# Nanobody mutations at the interface with a Fibrobacter ASCH domain

The target was an ASCH domain-containing protein from Fibrobacter, and the sequence used may represent one domain of it.

Target sequence: MKEILMSIHHKWAEMIYSGEKTLELRKTAPKALDGDGLKVYLYDTDLKSITGVIYVNFYHEITEITPKIVENSCVSLDEIEKYKAKGRGKLYGWEICGVDEYGPDWLYPEDLHIRRAPQSWQFVR

The site comprised the target's strand residues Tyr55, Asn57, Phe58, His60, Glu95 and Cys97 to Asp100, loop residues Met1 and Gly35 to Gly37, and helix residue Ser18. The binder was a 115-residue nanobody (VHH), numbered sequentially rather than by an antibody scheme.

Starting nanobody: QVQLQESGGGLVQAGGSLRLSCAASGSISSNYWMTWYRQAPGKQREWVATMSPGGVTAYASSVEGRFTLSRDNAKNTVYLQMNSLKPEDTAVYYCNLVQGLDHYWGQGTQVTVSS

Computed backbone of the complex, before any changes:
């Protein structure tokens, strides 16, 4: 699996770790779906730490915002539409199939040889 | 459409082994994901292990080193070999198949690990 560092607010990270949020919404995704998925380190921007890992088995462009997308993302339709309208109007869903929340020994970007957490996400290495 | 059948669950003593199967039938593409989840009574469904279309595997830390995924592509079947079973592994195990945007679920198989 390719490895990614992703920045996320504490509120959304909590919903991911609880299993409520199974779809993460982003303006971009890796340019090719190679079929082997992603191991994604979550950098909690409020705790300034890598608090766990998620596994993304599929990511896809969202052209229509369905009730299932609202439910799985835990983001209101109005907020999703506002977010989609930014920039070039593209929206991607990153589907979360696995969650592994760390215990008290969190990691930091430096443990991945990354100087600063990304604005959105970046490959590790 | 796709239908999934789990099998191989049962009652086993702690330290024992079981092999679960998830057999897929119907309109199955060559590019599907197979994931095992489990749910104990009164708890949330928990991710166990995932296999990619290319056969790349990932495991929850609670089962890593004890559980192993394998695949028989000719039968469209994924196996979960569960070794060194613990009472906390007791749950209903569900398989999930994803192809494209479509999610399919089995009905689950009970695994009970007695001390």
């Amino acid at each position: 699996m390719k490895e990614i560092l992703m920045s996320i607010h504490h509120k959304w990270a909590e919903m991911i770790y609880s299993g409520e949020k199974t779809l993460e919404l982003r303006k971009t995704a890796p340019k090719a779906l190679d079929g082997d998925g992603l191991k994604v380190y979550l950098y909690d921007t409020d705790l300034k730490s890598i608090t766990g890992v998620i596994y993304v088995n599929f990511y896809h462009e969202i052209t229509e915002i369905t009730p299932k997308i609202v439910e799985n993302s835990c983001v209101s339709l109005d907020e999703i539409e506002k977010y989609k309208a930014k920039g070039r109007g593209k929206l991607y869903g990153w589907e979360i199939c696995g969650v592994d929340e760390y215990g008290p020994d969190w990691l930091y970007p430096e443990d991945l040889h990354i100087r600063r957490a990304p604005q959105s996400w970046q490959f590790v290495r | 459409q796709v239908q999934l059948q789990e099998s191989g669950g049962g009652l086993v003593q702690a330290g024992g082994s079981l092999r679960l199967s998830c057999a897929a039938s119907g309109s199955i593409s060559s590019n599907y994901w197979m994931t095992w989840y489990r749910q104990a009574p009164g708890k949330q469904r928990e991710w166990v292990a995932t296999m990619s279309p290319g056969g790349v595997t990932a495991y929850a830390s609670s089962v890593e080193g004890r559980f192993t995924l394998s695949r028989d592509n000719a039968k469209n079947t994924v196996y979960l070999q569960m070794n060194s079973l613990k009472p906390e592994d007791t749950a209903v195990y569900y398989c999930n198949l994803v192809q494209g945007l479509d999610h399919y679920w089995g009905q689950g198989t009970q695994v009970t690990v007695s001390s």

All structures and binding outcomes described here were computed, and none was measured experimentally.

Initially, the nanobody's CDR1 and CDR2 lay against the target's Asp36 loop and nearby strands, while CDR3 reached the target's Phe58, His60 and Glu95. Framework residues also took part, with Trp47 resting on the target's Tyr55, Cys97 and Gly98. At each step a script mutated the running best, and the variant was compared with it.

## 1. V56S

The nanobody's Val56, in CDR2, lay against the target's Asp36. With serine there, predicted affinity fell sharply, and the starting design was retained. No reliable binding geometry emerged. The smaller, polar serine probably could not supply the nonpolar cover that valine gave the target's loop.

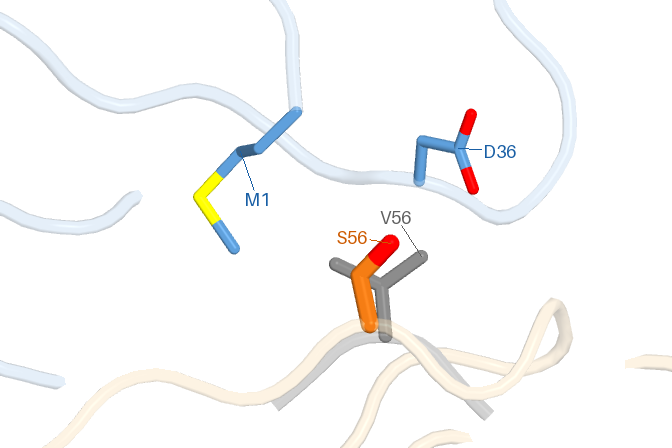
V56S near the target's Met1 and Asp36, with the old side chain in gray, the new one in orange and target residues in blue. Here and below, any dashes link polar atoms that lie close in one sampled model; a bond that most other predictions lack is treated as absent in the text.

## 2. G54I

The backbone of the nanobody's Gly54, also in CDR2, formed a hydrogen bond with the target's Asp36. Isoleucine was predicted to diminish binding greatly and was discarded. The variant could not be placed on the target with confidence. Glycine permits backbone angles that branched residues resist, so isoleucine may have distorted or crowded this turn.

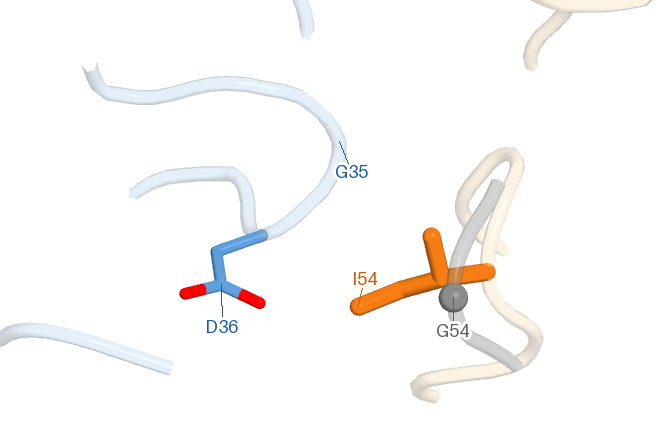
G54I beside the target's Gly35 and Asp36.

## 3. T50S

Thr50 of the nanobody's CDR2 rested on the target's Cys97. The serine variant was predicted to bind more weakly and was not kept. Ser50 only grazed the target's Cys97 and Gly98. The nanobody's Trp47 traded the target's Cys97 for Val99, Trp33 moved onto that cysteine, and Ser52 lost its hydrogen bond to the target's Asp36. Threonine's methyl group likely helped seat the neighboring residues.

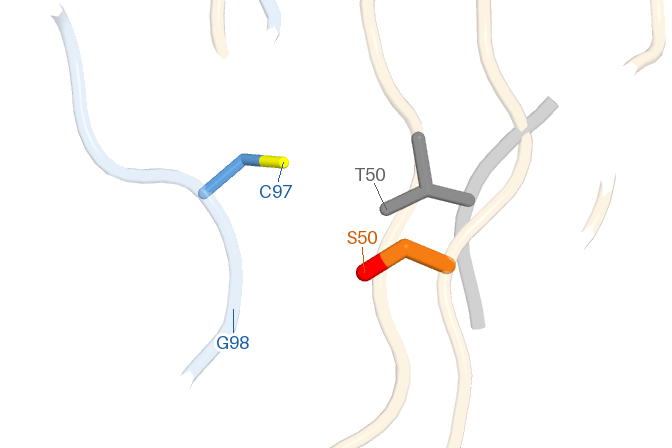
T50S with the target's Cys97 and Gly98.

## 4. S52Y/G54E

Both CDR2 residues hydrogen-bonded to the target's Asp36, Ser52 through its side chain and Gly54 through its backbone. The double mutant ranked worse and was set aside. Tyr52 spread over the target's Met1 and Gly35 to Gly37 and bonded to the backbone of the target's Val56, while Glu54 met the target's Gly35. Both original hydrogen bonds disappeared, and the nanobody's Trp33 left the target's Asp36 and Gly37. Crowding by tyrosine or repulsion between glutamate and aspartate could have been responsible, but the effects were not separated.

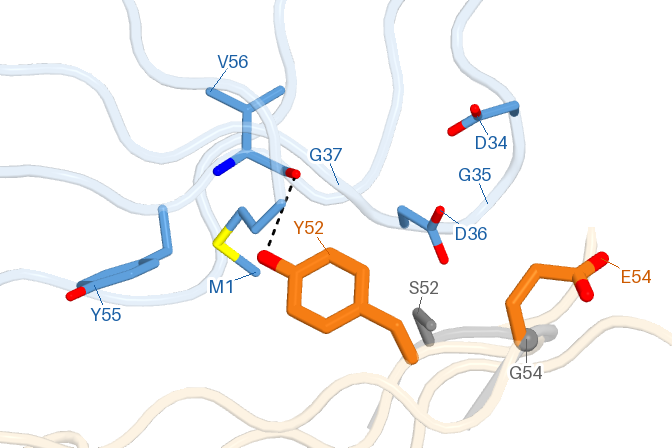
S52Y/G54E among the target's Met1, Asp34 to Gly37, Tyr55 and Val56.

## 5. V98N

Val98, in the nanobody's CDR3, made only marginal contact with the target's Asn57. Predicted affinity rose with asparagine, and this variant became the running best. Asn98 formed a hydrogen bond with the target's Asn57, suggesting that an amide suited this polar neighbor better than a hydrocarbon did. The nanobody's Leu101 gained contact with the target's Glu95, although His103 lost its bond to that glutamate and Trp47 left the target's Cys97.

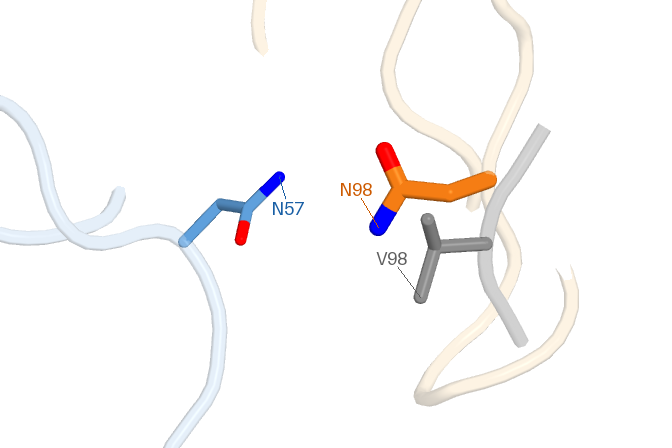
V98N next to the target's Asn57.

## 6. W33T/A58W

The nanobody's Trp33, in CDR1, covered the target's Met1, Asp36, Gly37 and Asn57, and Ala58, in CDR2, touched the target's Tyr55. Together the mutations were expected to reduce affinity, so neither was adopted. Thr33 hydrogen-bonded to the target's Asn57, while Trp58 contacted the target's Met1, Tyr55, Asn57 and Cys97 and bonded to the Asp36 backbone. The nanobody settled differently: its Trp47 and Thr50 replaced Tyr37 in bonding to the target's Cys97 backbone, and its Ser52 left the target's Asp36. Relocating the large ring apparently did not make up for disturbing the original fit.

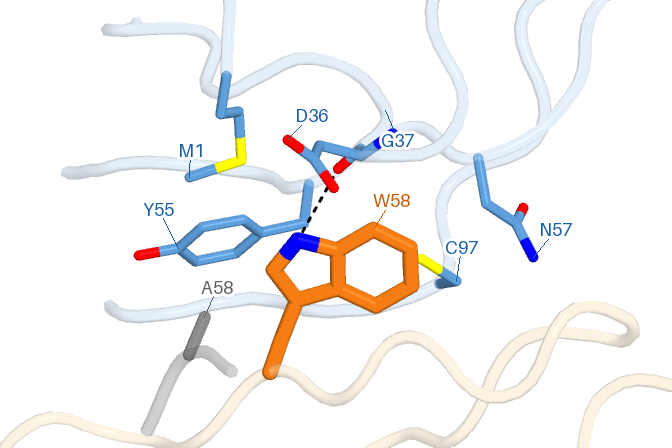
A58W with the target's Met1, Asp36, Gly37, Tyr55, Asn57 and Cys97.

## 7. P53S

Pro53, in the nanobody's CDR2, brushed the target's Gly35. Serine was predicted to boost binding and was carried forward alongside V98N. Ser53 had no persistent partner on the target. The nanobody's His103 regained its bond to the target's Glu95, while Ser52 lost both its bond and its packing with the target's Asp36. These contacts did not clearly explain the gain, though removing proline's ring may have relaxed the loop.

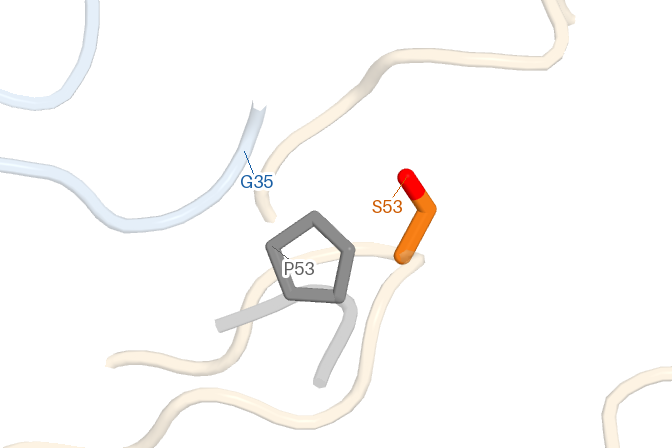
P53S near the target's Gly35.

## 8. W33F/G100K

The nanobody's Trp33 lay across the target's Met1, Asp36, Gly37 and Asn57 and hydrogen-bonded to the Asn57 backbone. Gly100, in CDR3, lightly contacted the target's Phe58. The double mutant was predicted to bind more tightly and became the running best.

Phe33 gave up the hydrogen bond and the target's Met1, but kept the other contacts and added the target's Phe58. Lys100 only skirted the target's Phe58 and Glu95. The nanobody's Ser52 re-engaged the target's Asp36, while Thr50 and His103 lost the target's Cys97 and Glu95, respectively. The smaller ring may have left room for Ser52, and lysine may have complemented the nearby negative charge, but neither mutation was tested alone.

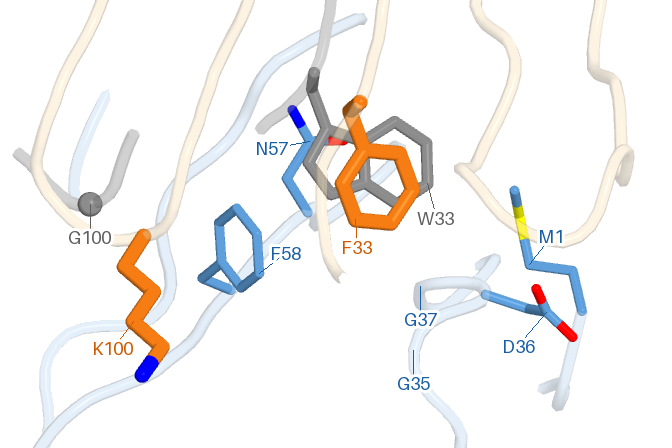
W33F/G100K with the target's Met1, Gly35 to Gly37, Asn57 and Phe58.

## 9. N31F

Asn31, in the nanobody's CDR1, lay at the fringe of the target's Gly35 and Phe58. Phenylalanine left predicted affinity essentially unchanged and was not retained. Its contacts with those two residues were equally faint, so the ring probably buried little additional surface.

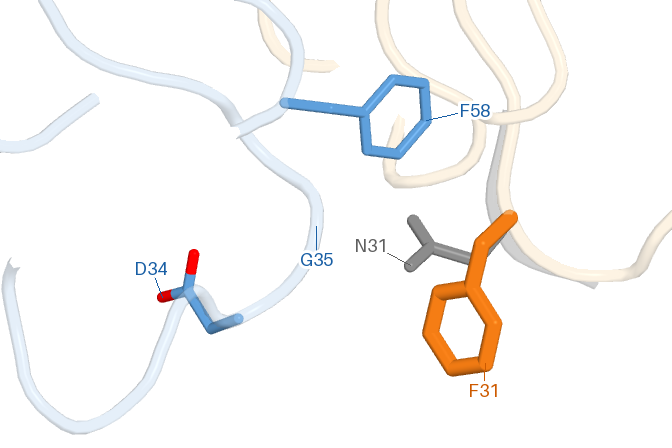
N31F near the target's Asp34, Gly35 and Phe58.

## 10. S52K

The nanobody's Ser52 sat against the target's Asp36 and hydrogen-bonded to it. The lysine variant ranked far worse and was dropped. Lys52 contacted the target's Gly35 and Asp36 but bonded to the Gly35 backbone instead of the carboxylate. Despite its complementary charge, lysine was probably too long for a position so close to the aspartate.

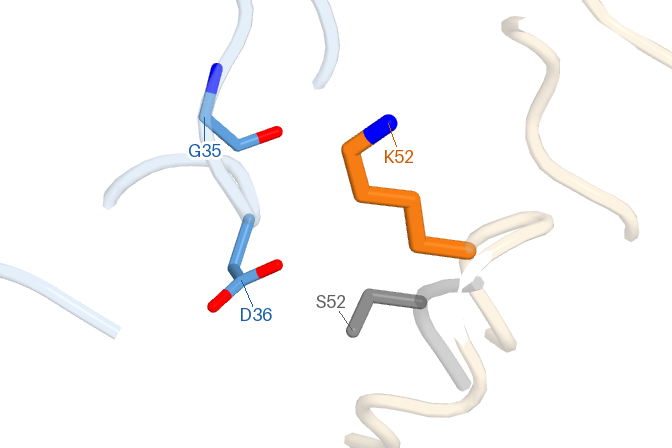
S52K against the target's Gly35 and Asp36.

## 11. S52T

The same nanobody serine, bonded to the target's Asp36, was next replaced by threonine. Predicted affinity fell steeply, and serine stayed. Thr52 touched the aspartate without hydrogen-bonding to it, and contact with the target's Met1 passed from the nanobody's Val56 to Ala58. The extra methyl group may have misaligned the hydroxyl. Because step 7 had improved the ranking while losing this bond, tight space probably mattered as well.

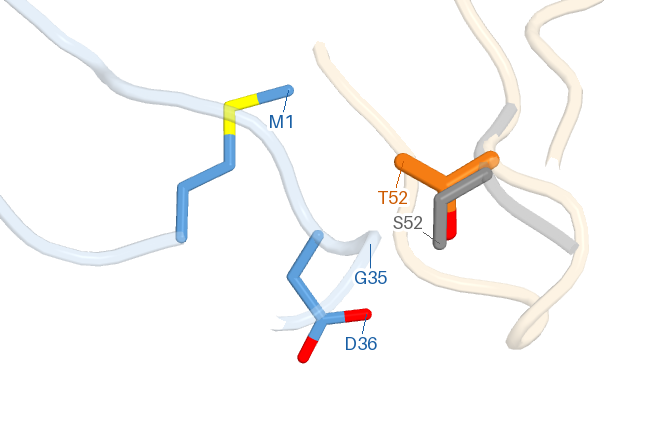
S52T with the target's Met1, Gly35 and Asp36.

## 12. F33W/A58G

The nanobody's Phe33 covered the target's Asp36, Gly37, Asn57 and Phe58, and Ala58 rested on the target's Tyr55. This pair of mutations was predicted to diminish binding and was not carried forward. Trp33 added the target's Met1 and a bond to its Asn57 backbone, whereas Gly58 scarcely reached the target's Met1 and Tyr55. The nanobody's Thr50, Lys100 and Leu101 gained contacts, but Ser52 again lost the target's Asp36. Either the larger ring or the missing alanine methyl could have outweighed the additions.

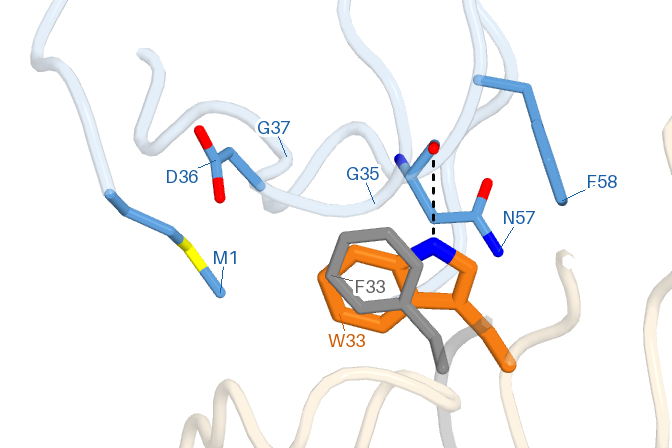
F33W among the target's Met1, Gly35 to Gly37, Asn57 and Phe58.

## 13. Y59R

Tyr59, in the nanobody's CDR2, had only glancing contact with the target's Tyr55 and Asp100. The arginine variant ranked about the same, and the running best stood. Arg59 remained peripheral, apparently too distant for a salt bridge with the target's Asp100. Elsewhere, the nanobody's Asn98 switched its hydrogen bond from the target's Asn57 to Glu95, and Thr50 and Leu101 gained contacts with the target's Cys97 and Glu95, respectively.

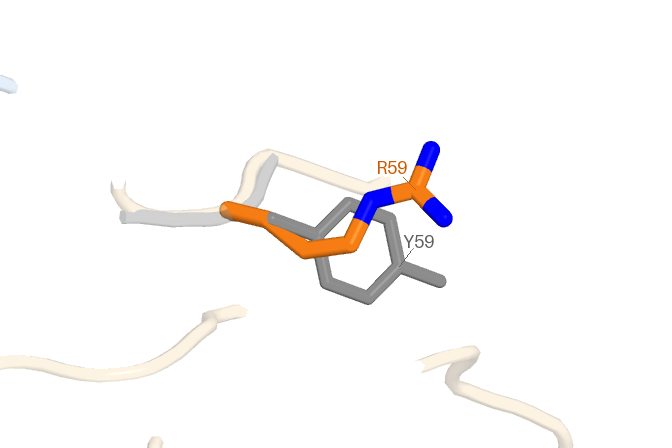
Y59R, with no target residue close enough to be drawn.

## 14. F33M/Q99I

The nanobody's Phe33 spanned the target's Asp36, Gly37, Asn57 and Phe58, while Gln99, in CDR3, just reached that phenylalanine. The combination was expected to reduce affinity severely and was rejected. No dependable arrangement of the complex was found. Loss of the flat ring was a plausible cause, although isoleucine's contribution could not be separated.

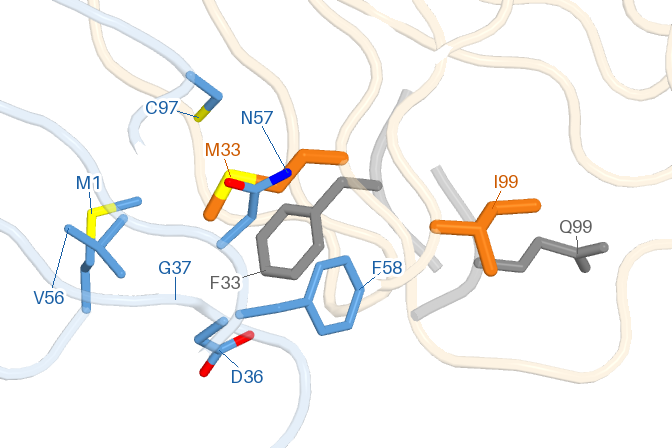
F33M/Q99I with the target's Met1, Asp36, Gly37, Val56, Asn57, Phe58 and Cys97.

## 15. F33L

The nanobody's Phe33, lying between the target's Asp36 loop and Asn57 strand, was then changed on its own. With leucine, the design was predicted to bind far more weakly, so phenylalanine was kept. Its placement on the target was again uncertain. Hydrophobicity alone seemed insufficient, and a flat ring probably fitted this surface better than a branched chain.

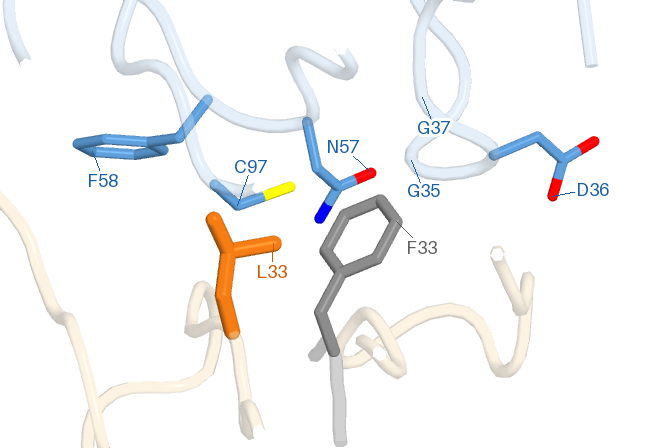
F33L beside the target's Gly35 to Gly37, Asn57, Phe58 and Cys97.

## 16. T35E

Thr35, in the nanobody's CDR1, only skimmed the target's Asn57. Glutamate caused a large fall in predicted affinity and was discarded. The variant yielded no trustworthy complex. Although threonine contributed little direct contact, a longer, charged side chain may have been crowded here, or buried without a compensating partner.

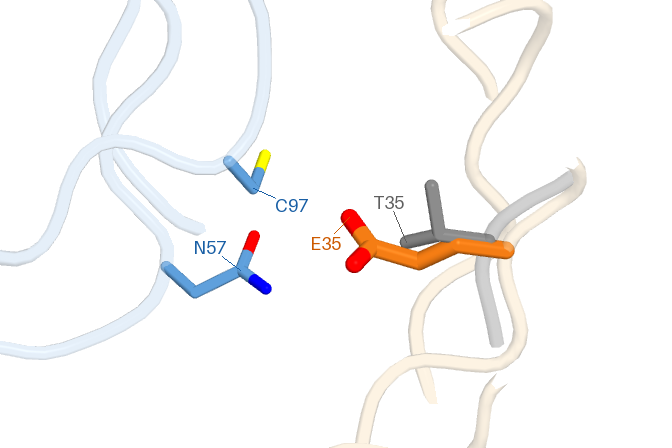
T35E laid onto the earlier design's pose, near the target's Asn57 and Cys97.

## 17. Q99A

The nanobody's Gln99 made slight contact with the target's Phe58. Alanine had no appreciable effect on predicted binding and was not adopted. It grazed the same residue, and the nanobody's Ala58 picked up the target's Met1. Glutamine's side chain thus appeared dispensable, which, together with step 15, pointed to position 33 as the likelier cause of the loss in step 14.

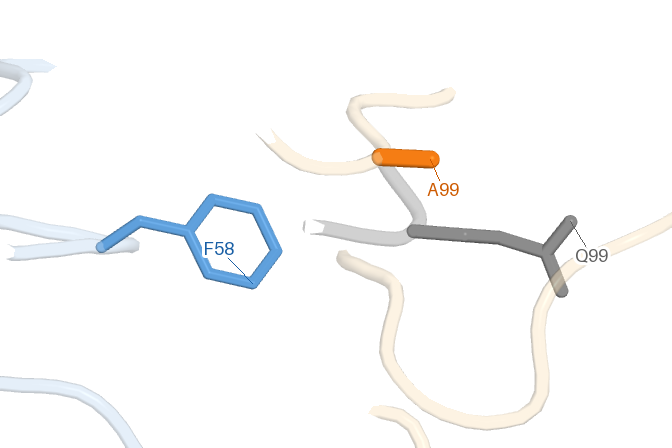
Q99A near the target's Phe58.

## 18. N31D

The nanobody's Asn31, loosely adjacent to the target's Gly35 and Phe58, was changed to aspartate. Predicted affinity held roughly level, and the running best was unchanged. Asp31 kept only a faint contact with the target's Phe58. Tolerance of both a charge and, in step 9, an aromatic ring suggested a largely solvent-exposed position.

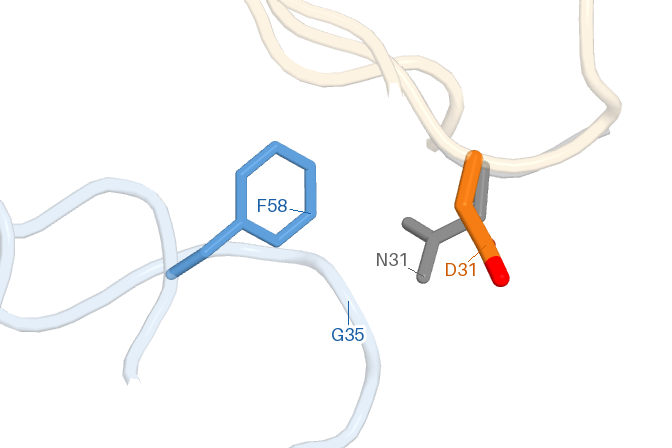
N31D with the target's Gly35 and Phe58.

## 19. Y32D

Tyr32, in the nanobody's CDR1, made minimal contact with the target's Phe58. The aspartate variant ranked much worse and was not kept. Asp32 had no lasting contact with the target. The nanobody's Phe33 left the target's Asp36, and Ser52 moved its hydrogen bond from that aspartate to the target's Gly35 backbone, while Trp47 and Thr50 gained contacts with the target's Val99 and Cys97, respectively. Tyrosine may have supported the CDR1 shape that positioned Phe33, or the added charge may have repelled the target's acidic loop.

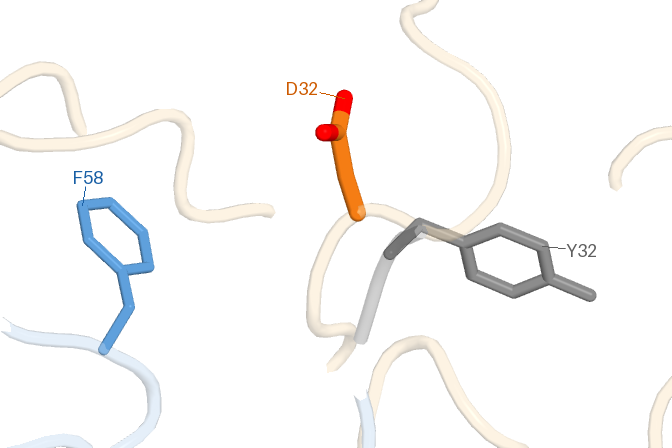
Y32D near the target's Phe58.

## Final design and preferences of the site

The overall best was the design from step 8, carrying W33F/P53S/V98N/G100K. It ranked far better than the starting nanobody, and its interface was predicted with confidence.

Final nanobody: QVQLQESGGGLVQAGGSLRLSCAASGSISSNYFMTWYRQAPGKQREWVATMSSGGVTAYASSVEGRFTLSRDNAKNTVYLQMNSLKPEDTAVYYCNLNQKLDHYWGQGTQVTVSS

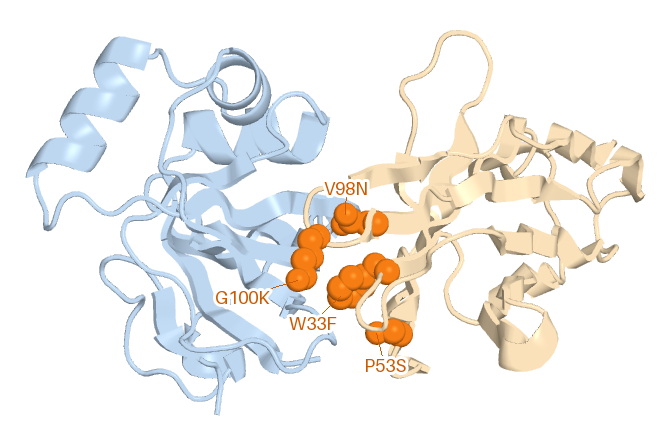
The final complex, with the target in pale blue, the nanobody in pale orange and side chains that differ from the start as orange spheres.

The predictions favored an aromatic ring at nanobody position 33, with phenylalanine spanning the target's Asp36, Gly37, Asn57 and Phe58. Around the target's Asp36 they favored a compact CDR2: serine at 52 for hydrogen bonding, serine over proline at 53, glycine at 54 and valine at 56 for nonpolar cover. Along the target's strands, the nanobody was best served by threonine at 50, alanine at 58 against the target's Tyr55, and asparagine at 98 opposite the target's Asn57. The nanobody's Lys100 was favored only as part of a pair.

Other nanobody residues carried the interface but were never varied. Tyr37 bonded to the target's Cys97 backbone, Trp47 covered the target's Tyr55, Cys97 and Gly98, Ser61 bonded to the target's Asp100, and Leu101 rested on the target's His60.

Nanobody positions 31, 59 and 99 each tolerated a single mutation without predicted gain. The predictions argued against larger residues at 52 or 54, serine at 50 or 56, aliphatic replacements at 33, and acidic residues at 32 or 35, even though those last two positions had little direct contact with the target.